Biochemist: What surface does this nanobody cover on its target, the bacterial ribosomal silencing factor RsfS?

The target sequence is: MKTNELVEACGRLADDKKAVDVVIMDLNGLTDIADYFVIASGTGERHVRTIADGIREGMKQEGTLPFAVEGYDEGRWIILDYQNVIVHVFLESLRELYDLESLWIEAKRHRVTKENKDIEVGNE

The starting nanobody is: QLQLVESGGGLVQAGGSLRLSCTASGSTEMMGWFRQGPGKEREFVAVILVKHGRTYYVDSVKGRFTISRDNAKNTLYLQMNSLKSEDTAVYYCAAITDDEKPKKYWGKGTRVTVSS

Structural biologist: It covers a largely hydrophobic patch of strands, helices and loops, with several acidic side chains alongside. All structures and binding outcomes here are computed, not measured. Numbering runs sequentially along each chain, without an antibody scheme, and mutations are always in the binder.

Biochemist: Binder P102 rests against target L94 and L97. What's P102I likely to do to binding?

Structural biologist: Likely diminish it, so the starting design remains the incumbent, our best so far. The mutant has no reliable pose. Isoleucine is hydrophobic too, so proline's ring shape or its restraint on the backbone may be what matters.

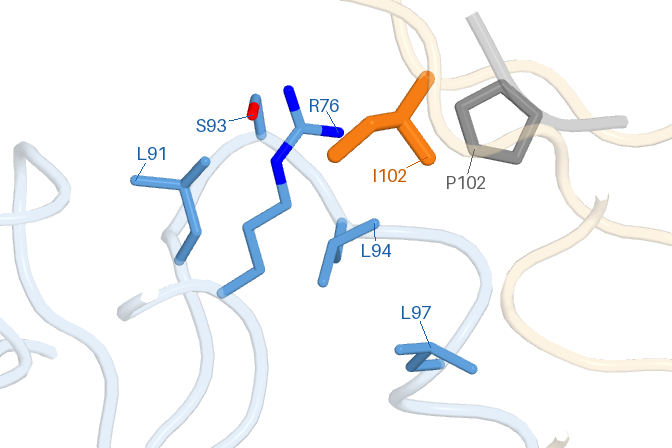
P102I is shown near target R76, L94 and L97, with the old side chain gray, the new one orange and target residues blue. The close-ups each come from a single predicted structure, whose polar contacts are dashed; the text counts only contacts that most of the models share.

Biochemist: Binder K103 only grazes target L97. Does K103M help or hurt?

Structural biologist: Neither, in the prediction. Methionine also just brushes L97, which suggests this side chain contributes little. The backbone of binder D99 gains a hydrogen bond to target R76, but the incumbent stays.

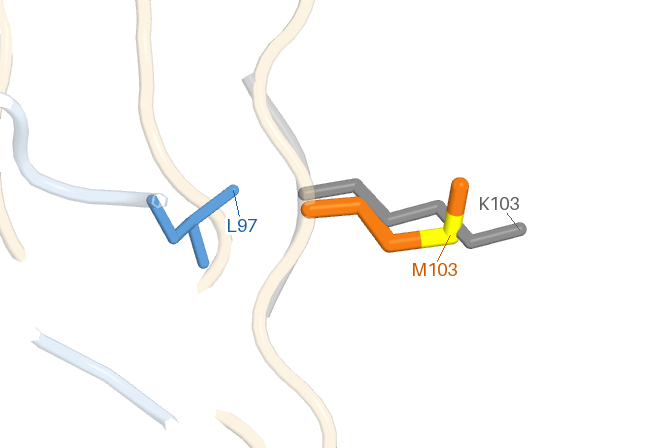
K103M is shown beside target L97.

Biochemist: Binder R54 lies against target I79 and forms salt bridges with E70 and D81, while binder K104 hydrogen-bonds to the backbone of target L97. What does R54K+K104Q do to binding?

Structural biologist: It greatly weakens predicted binding, leaving no dependable pose. Lysine keeps the charge but may not span both carboxylates as arginine can, and glutamine may miss the backbone. Either could be responsible.

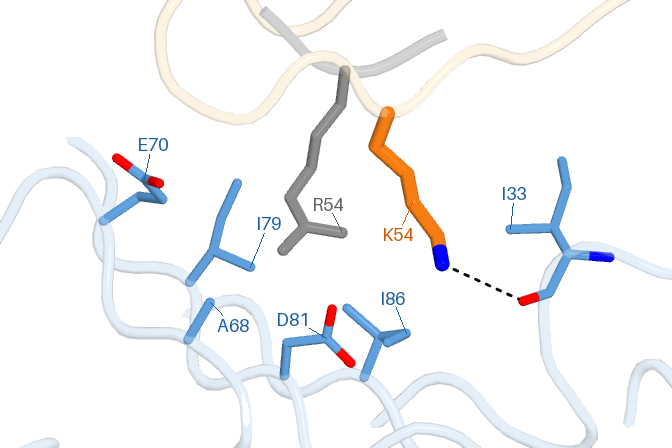
R54K is shown with target E70, I79 and D81.

Biochemist: Binder Y56 sits against target I33 and F37. What's Y56L likely to do?

Structural biologist: Likely diminish binding. Its new contacts are uncertain, but leucine is shorter and has no flat ring, so it probably covers this hydrophobic patch less well.

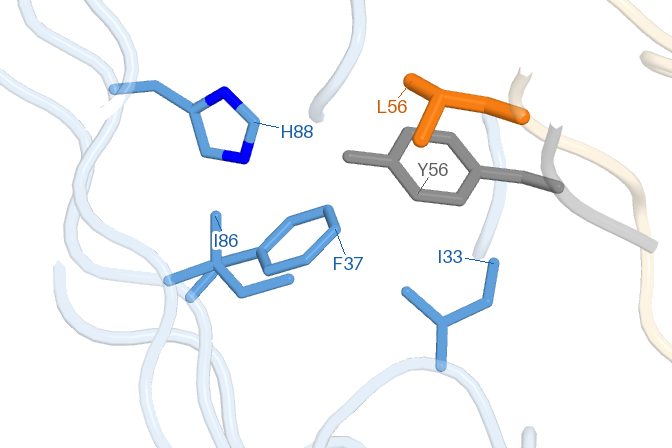
Y56L is shown with target I33, F37, I86 and H88.

Biochemist: Back at the proline on target L94 and L97, does P102A help or hurt?

Structural biologist: It's predicted to hurt, and the binder can't be placed with confidence. Both a smaller and a larger side chain fall short, which points toward something particular to proline, perhaps the loop shape it holds.

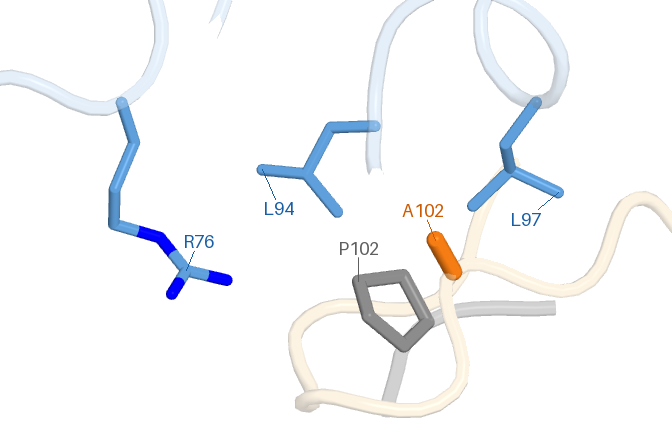
P102A is laid onto the incumbent's pose near target R76, L94 and L97.

Biochemist: Binder H52 touches target E70, W77 and I79 and hydrogen-bonds to the W77 backbone. What does H52M+P102A do, again replacing the proline on the target leucines?

Structural biologist: It weakens modelled binding, with no clear pose. Methionine can't donate histidine's hydrogen bond, but P102A alone is already unfavorable, so I can't assign H52M a cost.

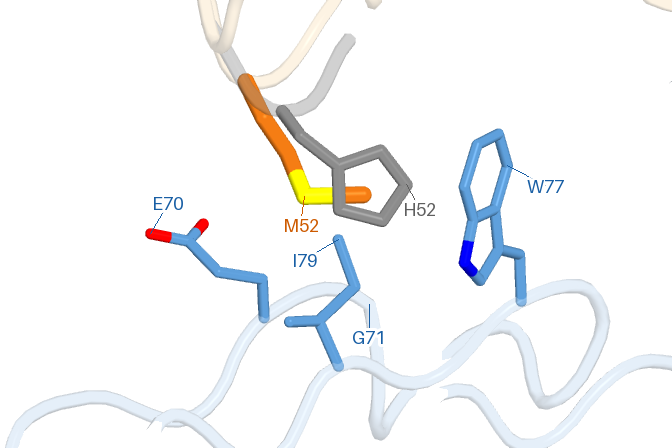
H52M is shown with target E70, W77 and I79.

Biochemist: Binder P102 and K104 both meet target L97, by packing and by a hydrogen bond respectively. What's P102M+K104I likely to do?

Structural biologist: The predicted loss of binding is large, and the geometry is unresolved. Methionine may loosen the loop while isoleucine removes a hydrogen-bond donor, though their shares can't be separated.

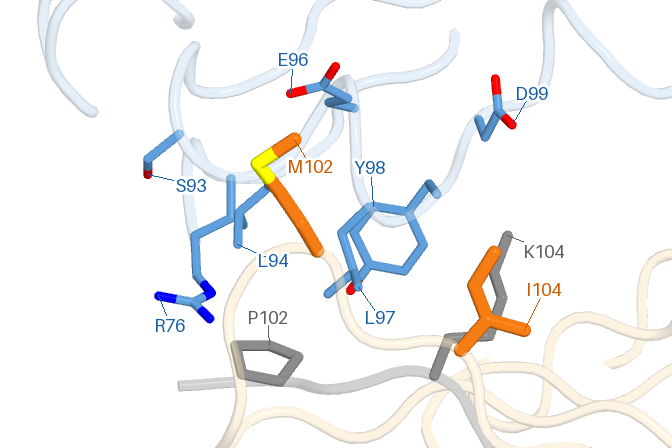
P102M+K104I is laid onto the incumbent's pose near target L94, L97 and Y98.

Biochemist: Binder M30 leans on target Y98. Does M30V help or hurt?

Structural biologist: Hurts, by the prediction. There is no trustworthy pose to inspect, but short, branched valine may simply fail to reach the tyrosine ring.

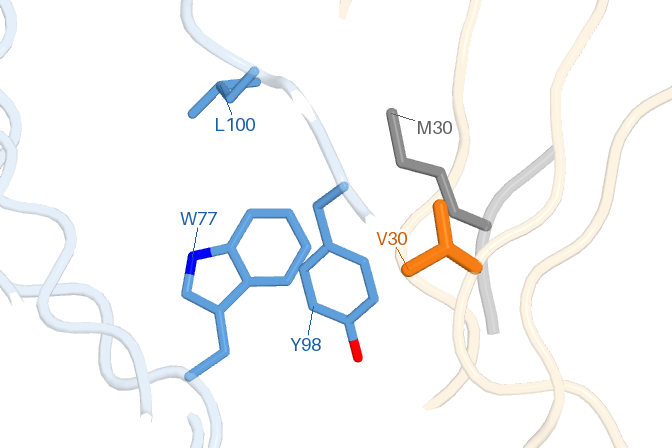
M30V is shown with target W77, Y98 and L100.

Biochemist: Binder E29 also lies against target Y98, and binder E100 skims target R76. What does E29M+E100I do to binding?

Structural biologist: It sharply weakens computed binding, and no pose is convincing. Two acidic side chains become hydrophobic at once, but their modest original contacts don't explain so large a drop.

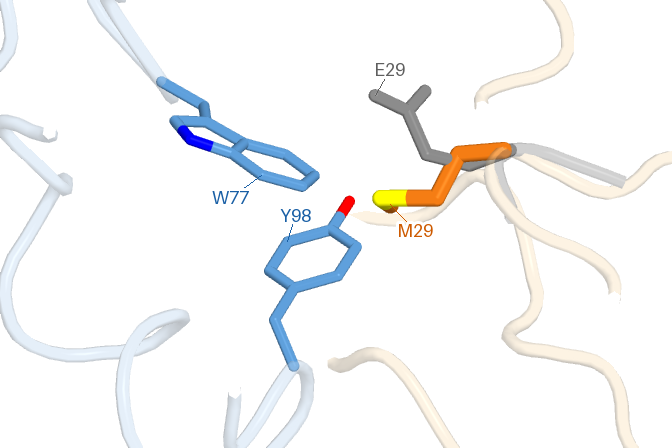
E29M is laid onto the incumbent's pose beside target W77 and Y98.

Biochemist: H52F+D99W changes the histidine bonded to target W77 and an aspartate that hardly reaches target R76. What's the likely effect?

Structural biologist: Much weaker binding is expected, with the placement uncertain. Phenylalanine keeps a ring but loses the hydrogen bond, and tryptophan adds considerable bulk at the interface edge. Either or both could matter.

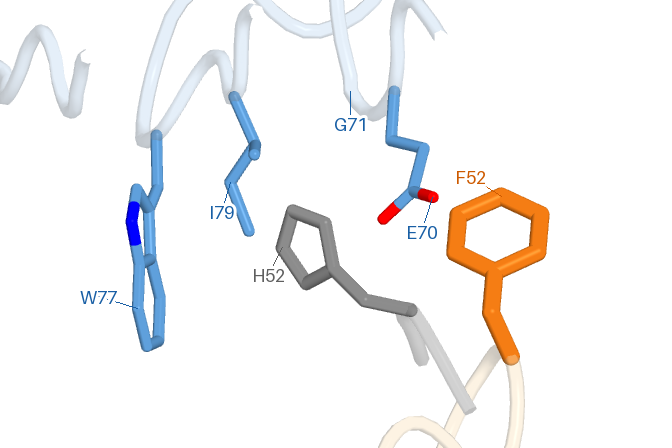
H52F is laid onto the incumbent's pose near target E70, W77 and I79.

Biochemist: With binder D99 so lightly touching target R76, does D99E help or hurt?

Structural biologist: Neither, as modelled, so the starting design is still the incumbent. The backbones of binder E99 and E100 now hydrogen-bond to R76 without evident benefit. Keeping the charge probably makes this an easy swap.

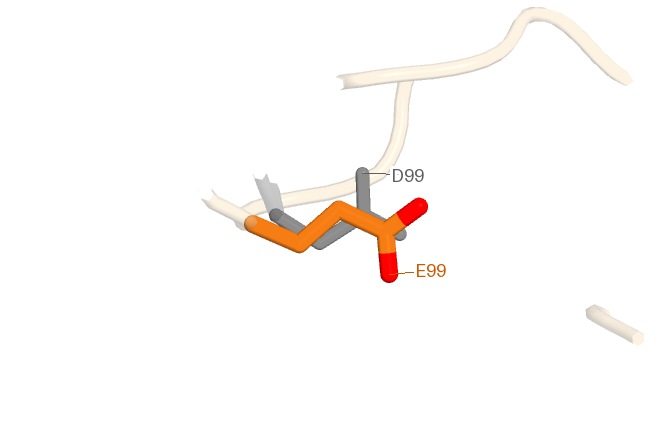
D99E is shown with no target residue close enough to draw.

Biochemist: What does E29M do alone, replacing the glutamate against target Y98?

Structural biologist: It weakens predicted binding, though less than E29M+E100I, which suggests E100I adds a cost in that pair. The contacts can't be read reliably. A long, nonpolar side chain may be a poor match here.

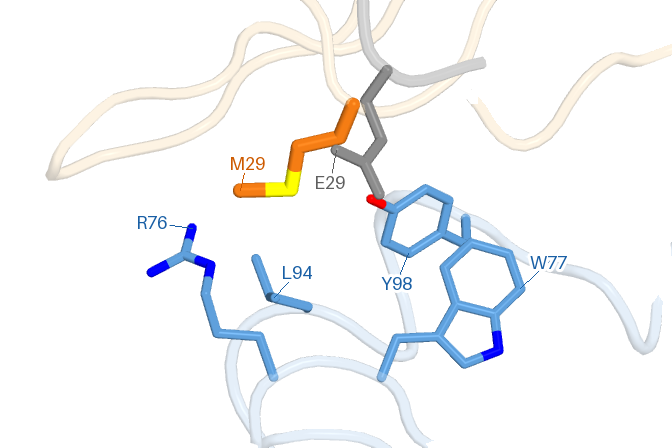
E29M is shown with target R76, W77, L94 and Y98.

Biochemist: At that same contact with target Y98, what's E29S likely to do?

Structural biologist: Likely enhance binding, by a large predicted margin, and this mutant becomes the incumbent. Serine keeps the contact with Y98 and adds a hydrogen bond to it, while binder F34 loses its packing against target L103. A short, polar side chain seems to suit the tyrosine better than glutamate or methionine.

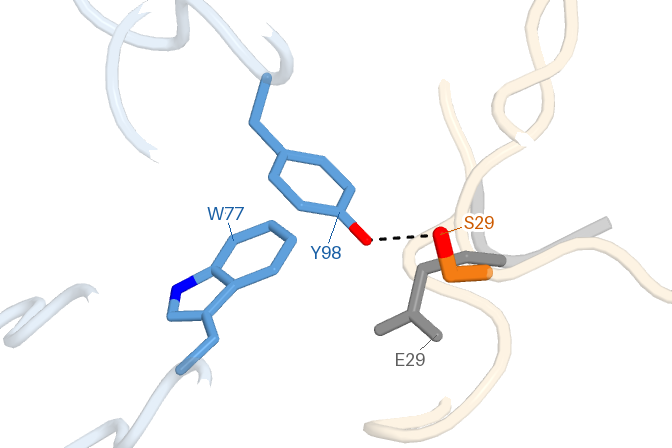
E29S is shown beside target W77 and Y98.

Biochemist: With E29S carried forward, the backbone of binder D99 hydrogen-bonds to target R76. Does D99Y help or hurt?

Structural biologist: It's predicted to hurt badly, and no firm pose emerges. A backbone bond needs no particular side chain, so that contact alone doesn't explain it. Since glutamate is tolerated, negative charge near R76 may matter, or an aromatic ring may disturb the loop.

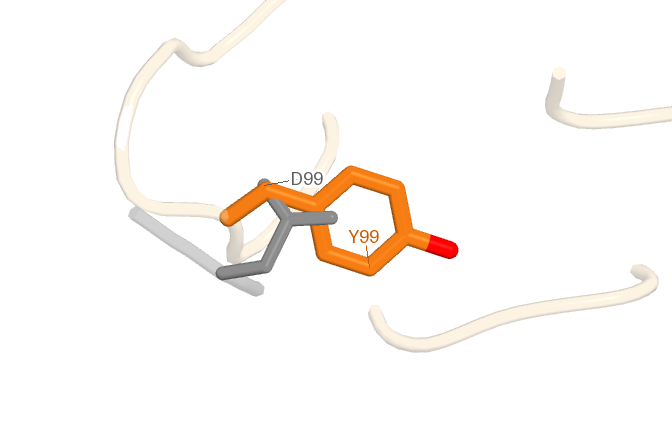
D99Y is shown with no target residue within drawing range.

Biochemist: Binder R54 bridges target E70 and D81, and binder Y56 now touches target W104 as well as I33 and F37. What does R54Y+Y56L do?

Structural biologist: It greatly weakens modelled binding and leaves the pose in doubt. Y56L is unfavorable alone in the starting design, and tyrosine can't form arginine's salt bridges, so the losses plausibly compound.

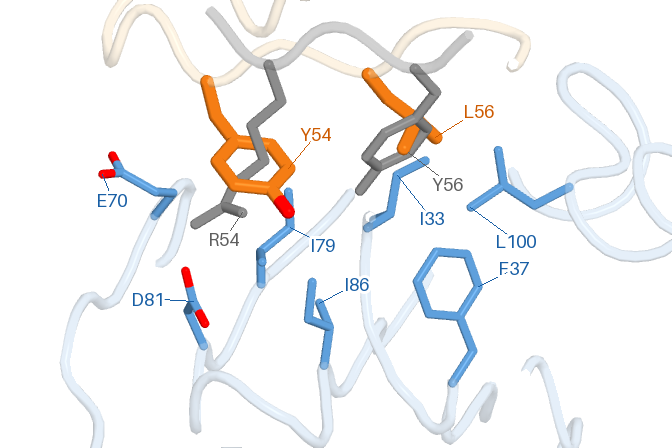
R54Y+Y56L is shown with target I33, F37, E70, I79 and D81.

Biochemist: Binder M30 contacts target Y98, while binder V50 has no consistent target partner. What's M30W+V50I likely to do?

Structural biologist: It's expected to enhance binding, and both mutations join E29S in the incumbent. W30 lies against Y98, and I50 makes no steady contact. Binder Y56 gains target L100, while binder S29 stops packing against Y98 but keeps its hydrogen bond. The broad indole may cover the tyrosine better, consistent with valine's poorer result, but neither mutation is tested alone.

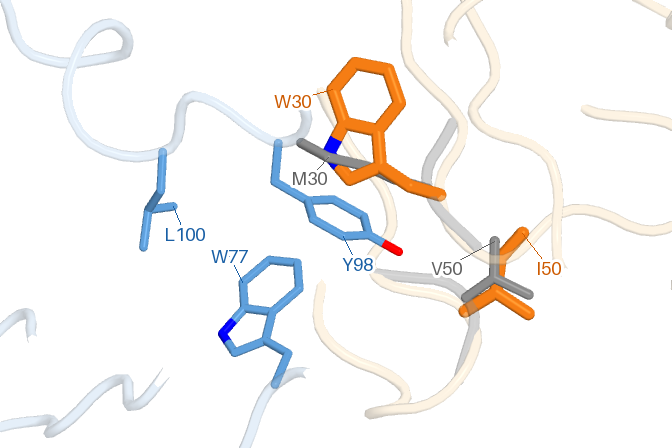
M30W+V50I is shown with target W77, Y98 and L100.

Biochemist: Binder L49 presses against target W77. Does L49H help or hurt?

Structural biologist: Hurts a great deal, in the prediction. Without a credible pose, I can only infer that a polar imidazole is a poor substitute for leucine against the tryptophan ring.

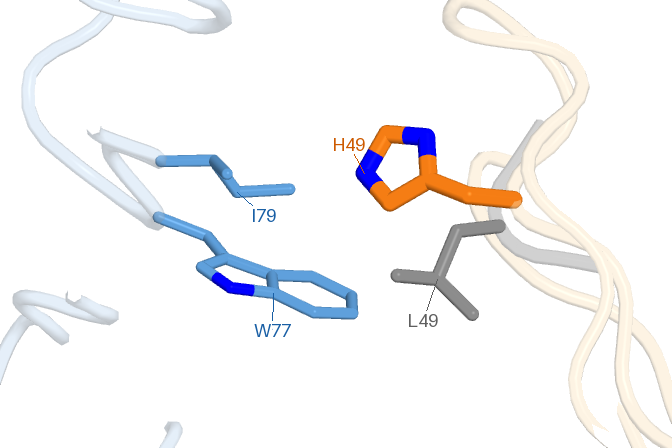
L49H is shown beside target W77 and I79.

Biochemist: L49I+I96Y changes that leucine on target W77 and the isoleucine on target L97 and Y98. What does it do to binding?

Structural biologist: It markedly weakens computed binding, and the new contacts are unclear. Position 49 stays hydrophobic but branches differently, while tyrosine may crowd position 96. Shape could be the problem at either site.

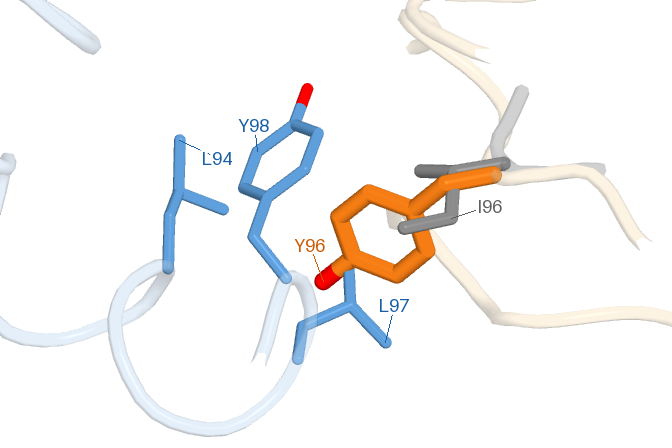
I96Y is laid onto the incumbent's pose near target L94, L97 and Y98.

Biochemist: Neither T55 nor K101 in the binder has a lasting target contact. What's T55I+K101N likely to do?

Structural biologist: Likely enhance binding, according to the prediction, so both are kept. Neither new residue touches the target steadily, and contacts don't explain the gain. They might act through their binder neighbors R54, Y56 and P102, but that is conjecture.

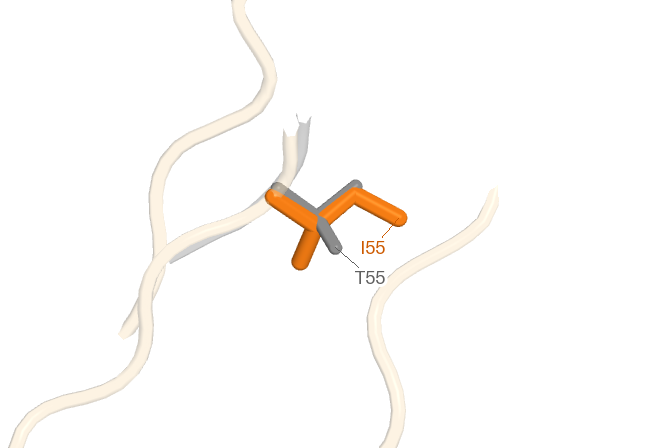
T55I is shown with no target residue near enough to include.

Biochemist: Which design comes out best overall?

Structural biologist: The one carrying E29S+M30W+V50I+T55I+K101N. Its interface is confidently modelled, and its predicted binding is far better than the starting design's.

Its sequence is: QLQLVESGGGLVQAGGSLRLSCTASGSTSWMGWFRQGPGKEREFVAVILIKHGRIYYVDSVKGRFTISRDNAKNTLYLQMNSLKSEDTAVYYCAAITDDENPKKYWGKGTRVTVSS

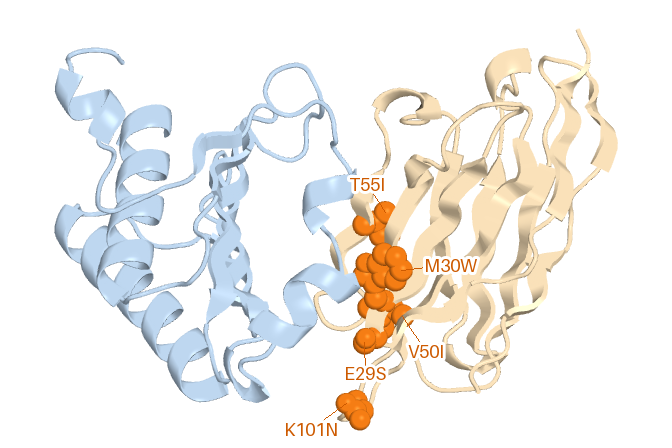
The whole final complex is shown with the target pale blue, the binder pale orange and the side chains that differ from the start as orange spheres.

Biochemist: So what does this target want from a binder?

Structural biologist: Around target Y98, the predictions favor a small hydrogen-bonding serine at binder position 29 and a large hydrophobic residue at 30, with tryptophan faring best in the company of I50. Along the same target helix, they favor keeping binder I96 against L97 and Y98, binder P102 against L94 and L97, and binder K104 bonded to the L97 backbone.

Over the target's strands, they favor binder L49 on W77, binder H52 bonded to that residue's backbone, and binder R54 pairing with E70 and D81. The case for H52, R54, I96 and K104 rests on contacts and paired mutations only. Aromatic binder Y56 covers target I33, F37, L100 and W104. Binder F34 and F44 meet target L103, and binder K51 and K62 pair with target E74 and D32 respectively, though those four are never varied. Binder I55 and N101 are favored as a pair, for no visible reason.

The predictions argue against methionine at binder position 29, valine at 30, histidine at 49, leucine at 56, an aromatic in place of the acid at 99, and replacing P102. Hydrophobicity alone doesn't appear to be enough on this surface: the favored side chains also match its shape and supply its polar partners.